Client: The target is an N-acetyltransferase from Bacillaceae, possibly just one domain of it: MSIHIQLLTKDSMNQKIGNEILELWNENVKETADCELEKSDREAILNQLEQYLQSQYGAIYIATNENHQIIGFGLASIKKELMYDTIYGQIDEIYVLPAYRRQKIAKRLVDELVNWFNEKHDTSVVNVYVDLENDLALEFWEGVGLEREFFMLSNN

The starting binder is a nanobody, numbered sequentially along its chain: QVKLEESGGGSVQAGGSLRLSCAASGHTSPVYYMGWFRQVPGKEREGVARISGRSGSTWYADSVRDRFTISQDNAKNTVYLQMNSLKLEDTAIYYCTLIDLLRGPSSGRGIVWGQGTQVTVSS

Predicted complex (target, then binder):
Amino acid sequence: MSIHIQLLTKDSMNQKIGNEILELWNENVKETADCELEKSDREAILNQLEQYLQSQYGAIYIATNENHQIIGFGLASIKKELMYDTIYGQIDEIYVLPAYRRQKIAKRLVDELVNWFNEKHDTSVVNVYVDLENDLALEFWEGVGLEREFFMLSNN
Amino acid sequence: QVKLEESGGGSVQAGGSLRLSCAASGHTSPVYYMGWFRQVPGKEREGVARISGRSGSTWYADSVRDRFTISQDNAKNTVYLQMNSLKLEDTAIYYCTLIDLLRGPSSGRGIVWGQGTQVTVSS
């Protein structure tokens, strides 16, 4: 029904919020890999989230329901491209609990992250990295308005 | 773009042993599991064993506990599944997997599947 999306800050982060985000993470892992996060995995993920919060180049947005429960989140970072001396926004992850899907909450999270890129860092360039074989993610990002641009090649 | 290179497998008589190997390349997650699922044709895939790349903690399905041992060589990004005391019901296609705990559906699938290796146990 009423879903609120807001920026998570160092001042608004606490143990309860961190644990709620970890439960969403655990739901994603259960959904995709049929396993659960261990305590050491949870600590590692929390450390990653803290890096976003401590950096002016990182953002976490959360989506909450009427009962103030976290039901979705988005992670983003700012990157610098030295070749062209430019910056761009990168969306690192979007997640919404299954029960809240198909209500455009994921798109609303994307829109907030894009707005954050513009207002905080004066950039309208948005990139995402998607595994080549992840057709569902490609369809989502193309539906949001992103286009395939090039492939990243790497050595092993 | 994680790539999984599987090796091992084959046919063995009940009570015998096999060793599977899986080498991962192209992954950078500090929080991941590697391991195996298996599938008997016509049935759903089931988890067999997993090992944490970060902590080395292991998990085993009850049906293989104490018979299978998963281990890792992090210098080579490789995991091994030692399968001892094999039973007829262990016959299946075994899929190496890598589970990136930091990536979700918007960027990656969170899980990468190998091509599968047939293990056949006969009496």
């Amino acid at each position: 029904m009423s879903i609120h999306i807001q920026l998570l800050t160092k001042d608004s982060m606490n143990q309860k919020i961190g644990n709620e985000i970890l439960e969403l993470w655990n739901e994603n892992v259960k959904e995709t890999a049929d396993c659960e996060l261990e305590k050491s995995d949870r600590e590692a993920i929390l450390n990653q989230l803290e890096q976003y919060l401590q950096s002016q180049y990182g953002a976490i947005y959360i989506a909450t329901n009427e009962n103030h429960q976290i039901i979705g989140f988005g992670l983003a970072s700012i990157k610098k491209e030295l070749m062209y001396d430019t910056i761009y926004g990168q969306i690192d992850e979007i997640y919404v609990l299954p029960a809240y899907r198909r209500q455009k909450i994921a798109k609303r999270l994307v829109d907030e992250l894009v707005n954050w890129f513009n207002e905080k860092h004066d950039t309208s360039v948005v990139n995402v990295y998607v595994d080549l074989e992840n057709d569902l993610a490609l369809e989502f990002w193309e539906g949001v308005g992103l286009e395939r641009e090039f492939f990243m090649l790497s050595n092993n | 773009q994680v790539k999984l290179e599987e090796s091992g497998g084959g046919s063995v008589q009940a009570g015998g042993s096999l060793r599977l190997s899986c080498a991962a390349s192209g992954h950078t997650s500090p929080v991941y599991y590697m391991g195996w699922f298996r599938q008997v044709p016509g049935k759903e895939r089931e988890g067999v064993a997993r090992i944490s790349g970060r902590s080395g903690s292991t998990w085993y399905a009850d049906s293989v506990r104490d018979r299978f041992t998963i281990s890792q060589d992090n210098a080579k990004n490789t995991v091994y599944l030692q399968m001892n005391s094999l039973k007829l019901e262990d016959t299946a296609i075994y899929y190496c997997t890598l589970i990136d705990l930091l990536r979700g559906p918007s960027s990656g699938r969170g899980i990468v599947w190998g091509q599968g290796t047939q293990v056949t146990v006969s009496s």

Where does it sit?

Consultant: Against target helices carrying W25, V29, A33, D41 and I45, the loop around C35, and a strand bearing E93. The site mixes hydrophobic patches with acidic side chains, and the binder meets it mostly through CDR3. All structures here are modelled, and computation rather than measurement decides whether an edit strengthens, weakens or maintains binding. Each trial builds on the best design so far, the baseline.

Client: What does R103→N in CDR3 do?

Consultant: It is predicted to be neutral, so the baseline stays. The arginine only grazes target N28 and E93, and asparagine only grazes E93. The positive charge apparently contributes little.

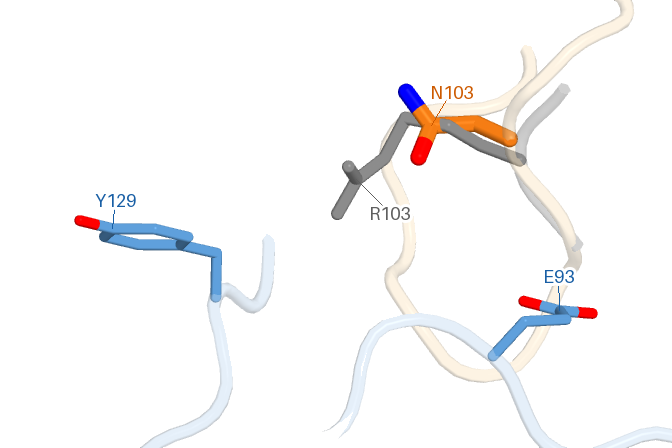
R103→N near target E93 and Y129, with the old side chain gray, the new one orange and target residues blue. In every panel, a dashed line is a polar contact in that particular model; only those that persist from model to model count as bonds in the text.

Client: And I99→T/R103→Q, both in CDR3?

Consultant: The pair is predicted to be deleterious and is dropped. No reliable binding geometry emerges. Binder I99 normally rests on target A33, so a smaller, more polar threonine may weaken that hydrophobic contact, but neither edit is tested alone.

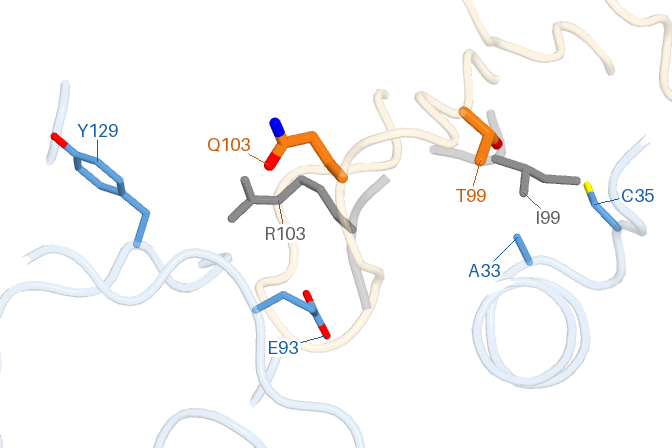
I99→T/R103→Q with target A33, C35, E93 and Y129.

Client: What about P105→H in the same loop?

Consultant: This is predicted to boost binding and becomes the baseline. Proline lies against target N28 and Y95. Histidine keeps the N28 contact, packs against and hydrogen-bonds to target T32, and bonds to target E93 through its backbone. Unlike proline, it offers both a polar ring and a backbone NH, which plausibly suits this polar spot.

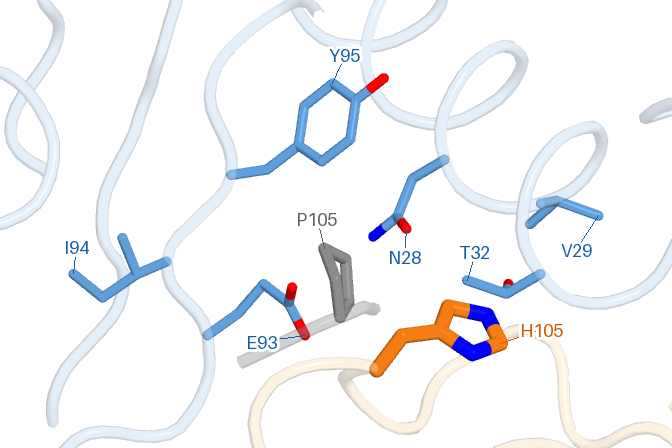
P105→H among target N28, T32, E93 and Y95.

Client: How does Y33→R in CDR1 fare?

Consultant: It is predicted to be beneficial and is carried forward. Tyrosine hydrogen-bonds to target D41 and the backbone of target E36. Arginine keeps the backbone bond and forms a salt bridge with D41, a natural match for this acidic stretch. Binder G104 also gains a backbone bond to target E93.

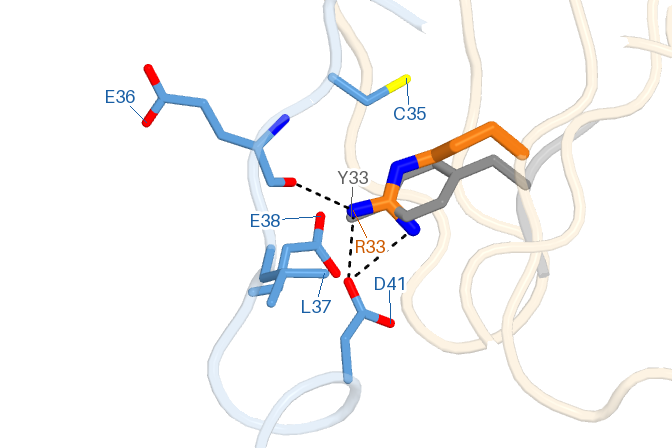
Y33→R beside target E36, E38 and D41.

Client: And R33→D?

Consultant: That is predicted to be very harmful, so arginine stays. Aspartate merely touches target C35, losing the salt bridge and the E36 bond, while binder G104 and H105 lose backbone bonds too. It is probably too short, and repelled by the neighbouring acids.

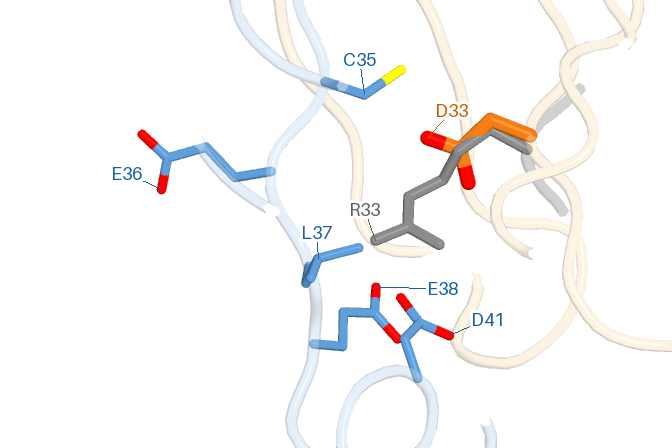
R33→D beside target C35, E36 and D41.

Client: What happens with R109→K in CDR3?

Consultant: It is predicted to be harmless, but is not adopted. Arginine brushes target D131, whereas lysine lies against target E133 and N134, and binder Q1 gains a bond to target N156. The new contacts bring no evident advantage.

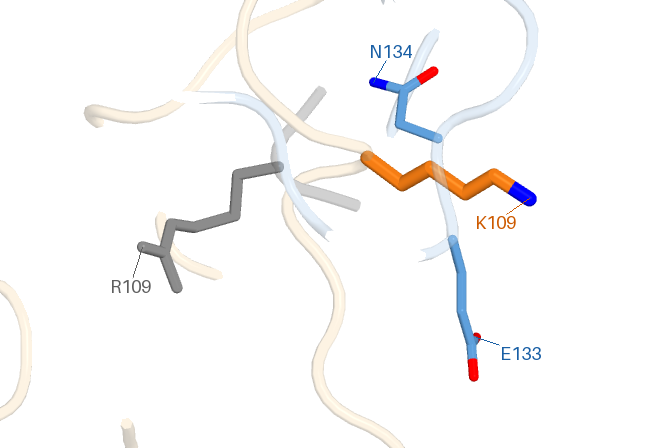
R109→K near target E133 and N134, with the old binder overlaid on the new pose.

Client: How about G26→D/S107→Q, in CDR1 and CDR3?

Consultant: Together they are predicted to be helpful, and both enter the baseline. Position 26 goes from no lasting contact to a backbone hydrogen bond with target N156. At 107, serine's bonds to target D92, E93 and V130 give way to a bond from glutamine's backbone to target N134. Binder G104 and S106 also lose contacts, so the contacts don't readily explain the gain, and neither edit can claim it alone.

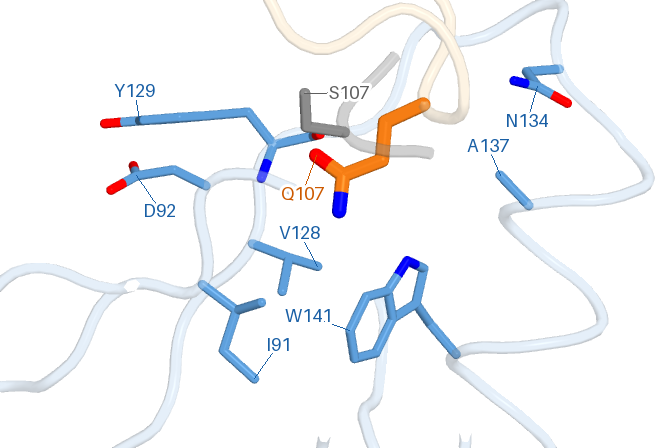
S107→Q among target D92, Y129, N134 and W141.

Client: And P30→D/S55→T, in CDR1 and CDR2?

Consultant: The combination is predicted to boost binding and is kept. Neither residue at 30 holds a contact, and threonine at 55 hydrogen-bonds to target E38 just as serine does. Binder V31 gains packing on target A44, perhaps because the loop settles differently, though which edit matters is unresolved.

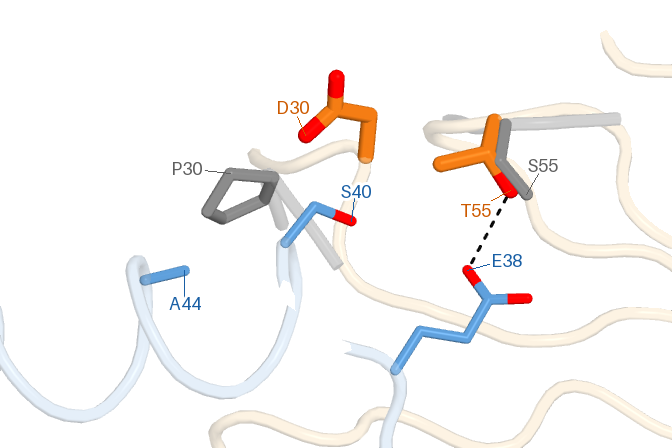
P30→D/S55→T with target E38, S40 and A44.

Client: What does S52→G/S106→D do, in CDR2 and CDR3?

Consultant: It is predicted to diminish binding sharply and is set aside. Position 52 only skims target E38 either way. Binder S106 hydrogen-bonds to target E93 and the backbone of I94, while aspartate forfeits those bonds and puts a negative charge beside E93. Repulsion is a likely cause, although the glycine may contribute, and contacts shift in CDR1 and CDR2 as well.

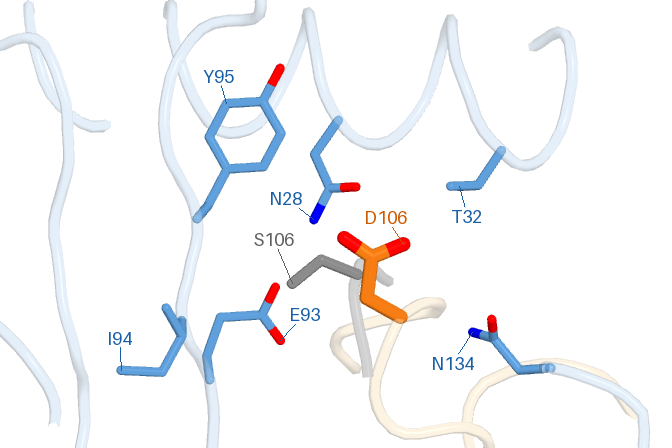
S106→D near target E93, I94 and Y95.

Client: What about I111→Y in CDR3?

Consultant: It is predicted to be strongly deleterious, so isoleucine remains. Both side chains rest on target A33, so the contacts don't account for the drop. The bulky ring may fit poorly or disturb the loop.

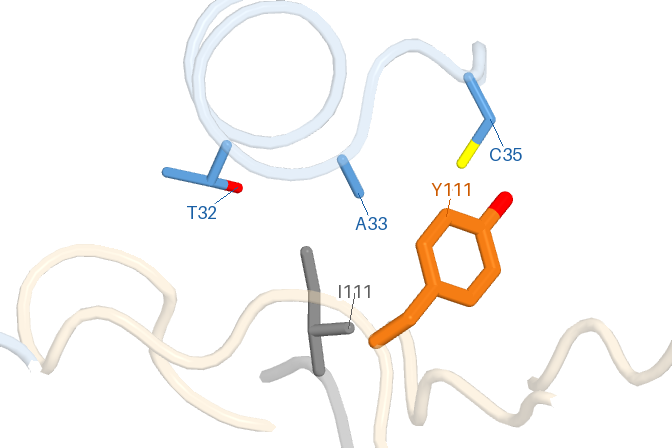
I111→Y beside target T32, A33 and C35.

Client: And V31→D in CDR1?

Consultant: This is predicted to be harmful and is discarded. Valine packs against target D41 and A44, but aspartate makes no lasting contact, and binder R33 loses its bond to target E36. An acid is probably unwelcome so near D41.

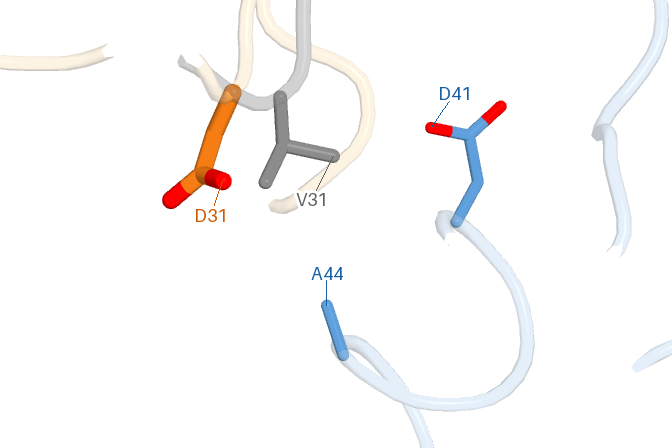
V31→D near target D41 and A44.

Client: How does R33→D fare on the current baseline?

Consultant: Again it is predicted to diminish binding greatly, and arginine is retained. Arginine lies along target C35 and E38, bonds to the E36 backbone and pairs with D41. With aspartate, the model finds no dependable placement for the binder, consistent with a charge mismatch.

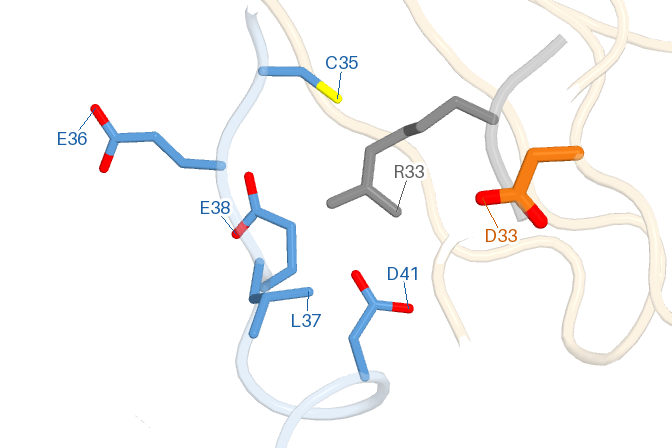
R33→D with target C35, E36, E38 and D41.

Client: What about H105→P/Q107→S, restoring the starting residues?

Consultant: The reversal is predicted to be deleterious, so the baseline holds. Proline touches target N28 and makes a backbone bond to N134, but lacks histidine's bonds to target T32 and E93. Glutamine bonds to target N134 and the D92 backbone in this baseline, whereas serine only brushes its neighbours. This agrees with the earlier gain from histidine without separating the two edits.

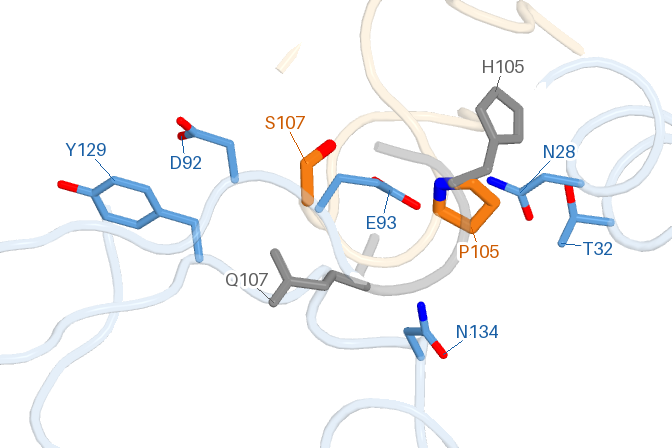
H105→P/Q107→S near target T32, D92, E93 and N134, with the old binder overlaid on the new pose.

Client: And R54→Y/G104→N, in CDR2 and CDR3?

Consultant: They are predicted to diminish binding and are not kept. Arginine lies against target S40 and bonds to its backbone, while tyrosine loses touch. Asparagine engages more than glycine does, packing on target W25 and E93 and bonding to N28. Either the lost S40 contact outweighs this, or the loop may need glycine's flexibility.

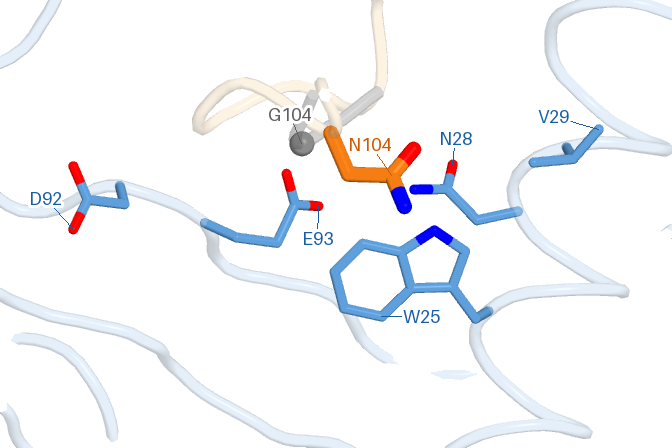
G104→N among target W25, N28 and E93.

Client: What does Q107→M do?

Consultant: It is predicted to be severely harmful, so glutamine stays. No trustworthy arrangement of the complex emerges. Methionine is similar in length but lacks the amide that can bond to the target D92 backbone, suggesting that polarity matters here.

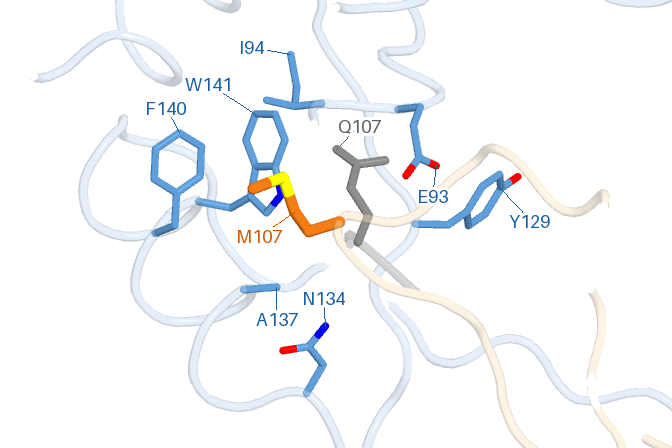
Q107→M near target E93, Y129, N134 and W141.

Client: How about I111→V?

Consultant: It is predicted to be neutral, leaving the baseline unchanged. Valine sits on target A33 as isoleucine does. Set beside tyrosine, this suggests that a compact aliphatic side chain is what fits.

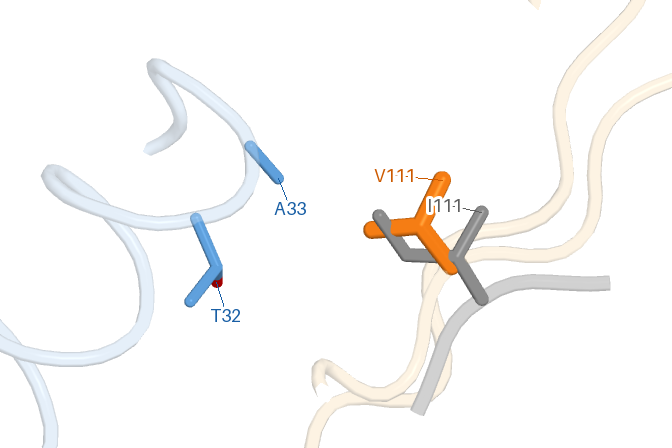
I111→V beside target T32 and A33.

Client: And R50→F/L101→M, in CDR2 and CDR3?

Consultant: The pair is predicted to be harmful and is left out. Phenylalanine keeps arginine's packing on target C35 but cannot supply its hydrogen bond to the D34 backbone. Methionine preserves leucine's contacts with target W25, V29 and D41, trading L37 for C35. Bonds to target E38 also shift, so the loss can't be pinned on either edit.

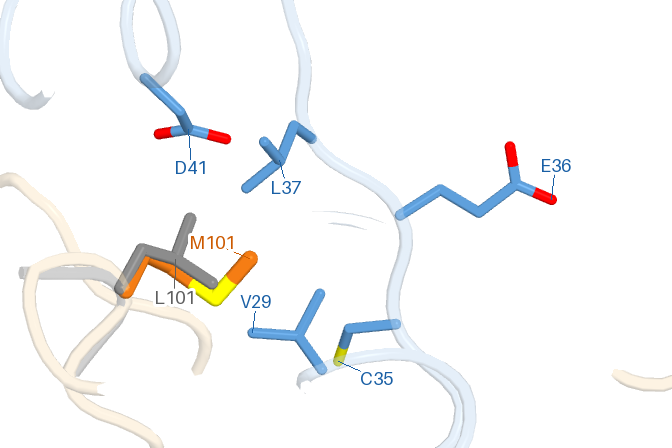
L101→M among target V29, C35, L37 and D41.

Client: Which design comes out best overall?

Consultant: The one carrying G26→D/P30→D/Y33→R/S55→T/P105→H/S107→Q, which has a confidently modelled interface and is predicted to bind far better than the start: QVKLEESGGGSVQAGGSLRLSCAASDHTSDVYRMGWFRQVPGKEREGVARISGRTGSTWYADSVRDRFTISQDNAKNTVYLQMNSLKLEDTAIYYCTLIDLLRGHSQGRGIVWGQGTQVTVSS

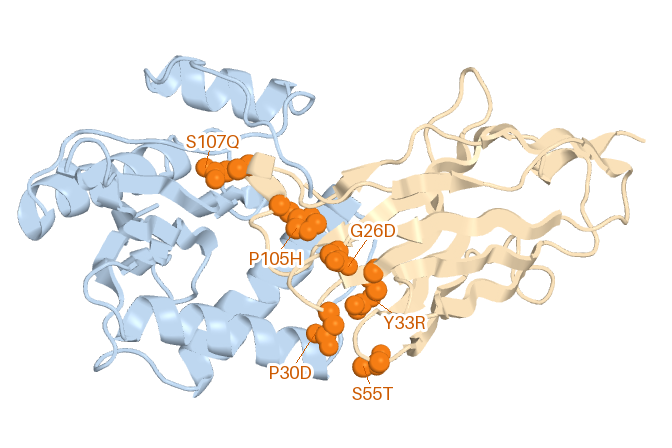
The final complex, with the target pale blue, the binder pale orange and side chains that differ from the start as orange spheres.

Client: So what does this target want from a binder?

Consultant: The predictions favor arginine at binder position 33, facing target D41, and hydrogen-bonding side chains in CDR3: histidine at 105 for target T32, serine at 106 for E93, and glutamine at 107 for the D92 backbone. They also favor aliphatic residues, with valine at 31 against target A44 and isoleucine or valine at 111 against target A33.

Binder I99, L101 and L102 supply further modelled packing, while R50, R54 and T55 provide hydrogen bonds, though their individual worth is untested. Positions 103 and 109 each tolerate a substitution. The predictions argue against acids at 31, 33 and probably 106, where target acids lie close, and against methionine at 107 or a bulky ring at 111.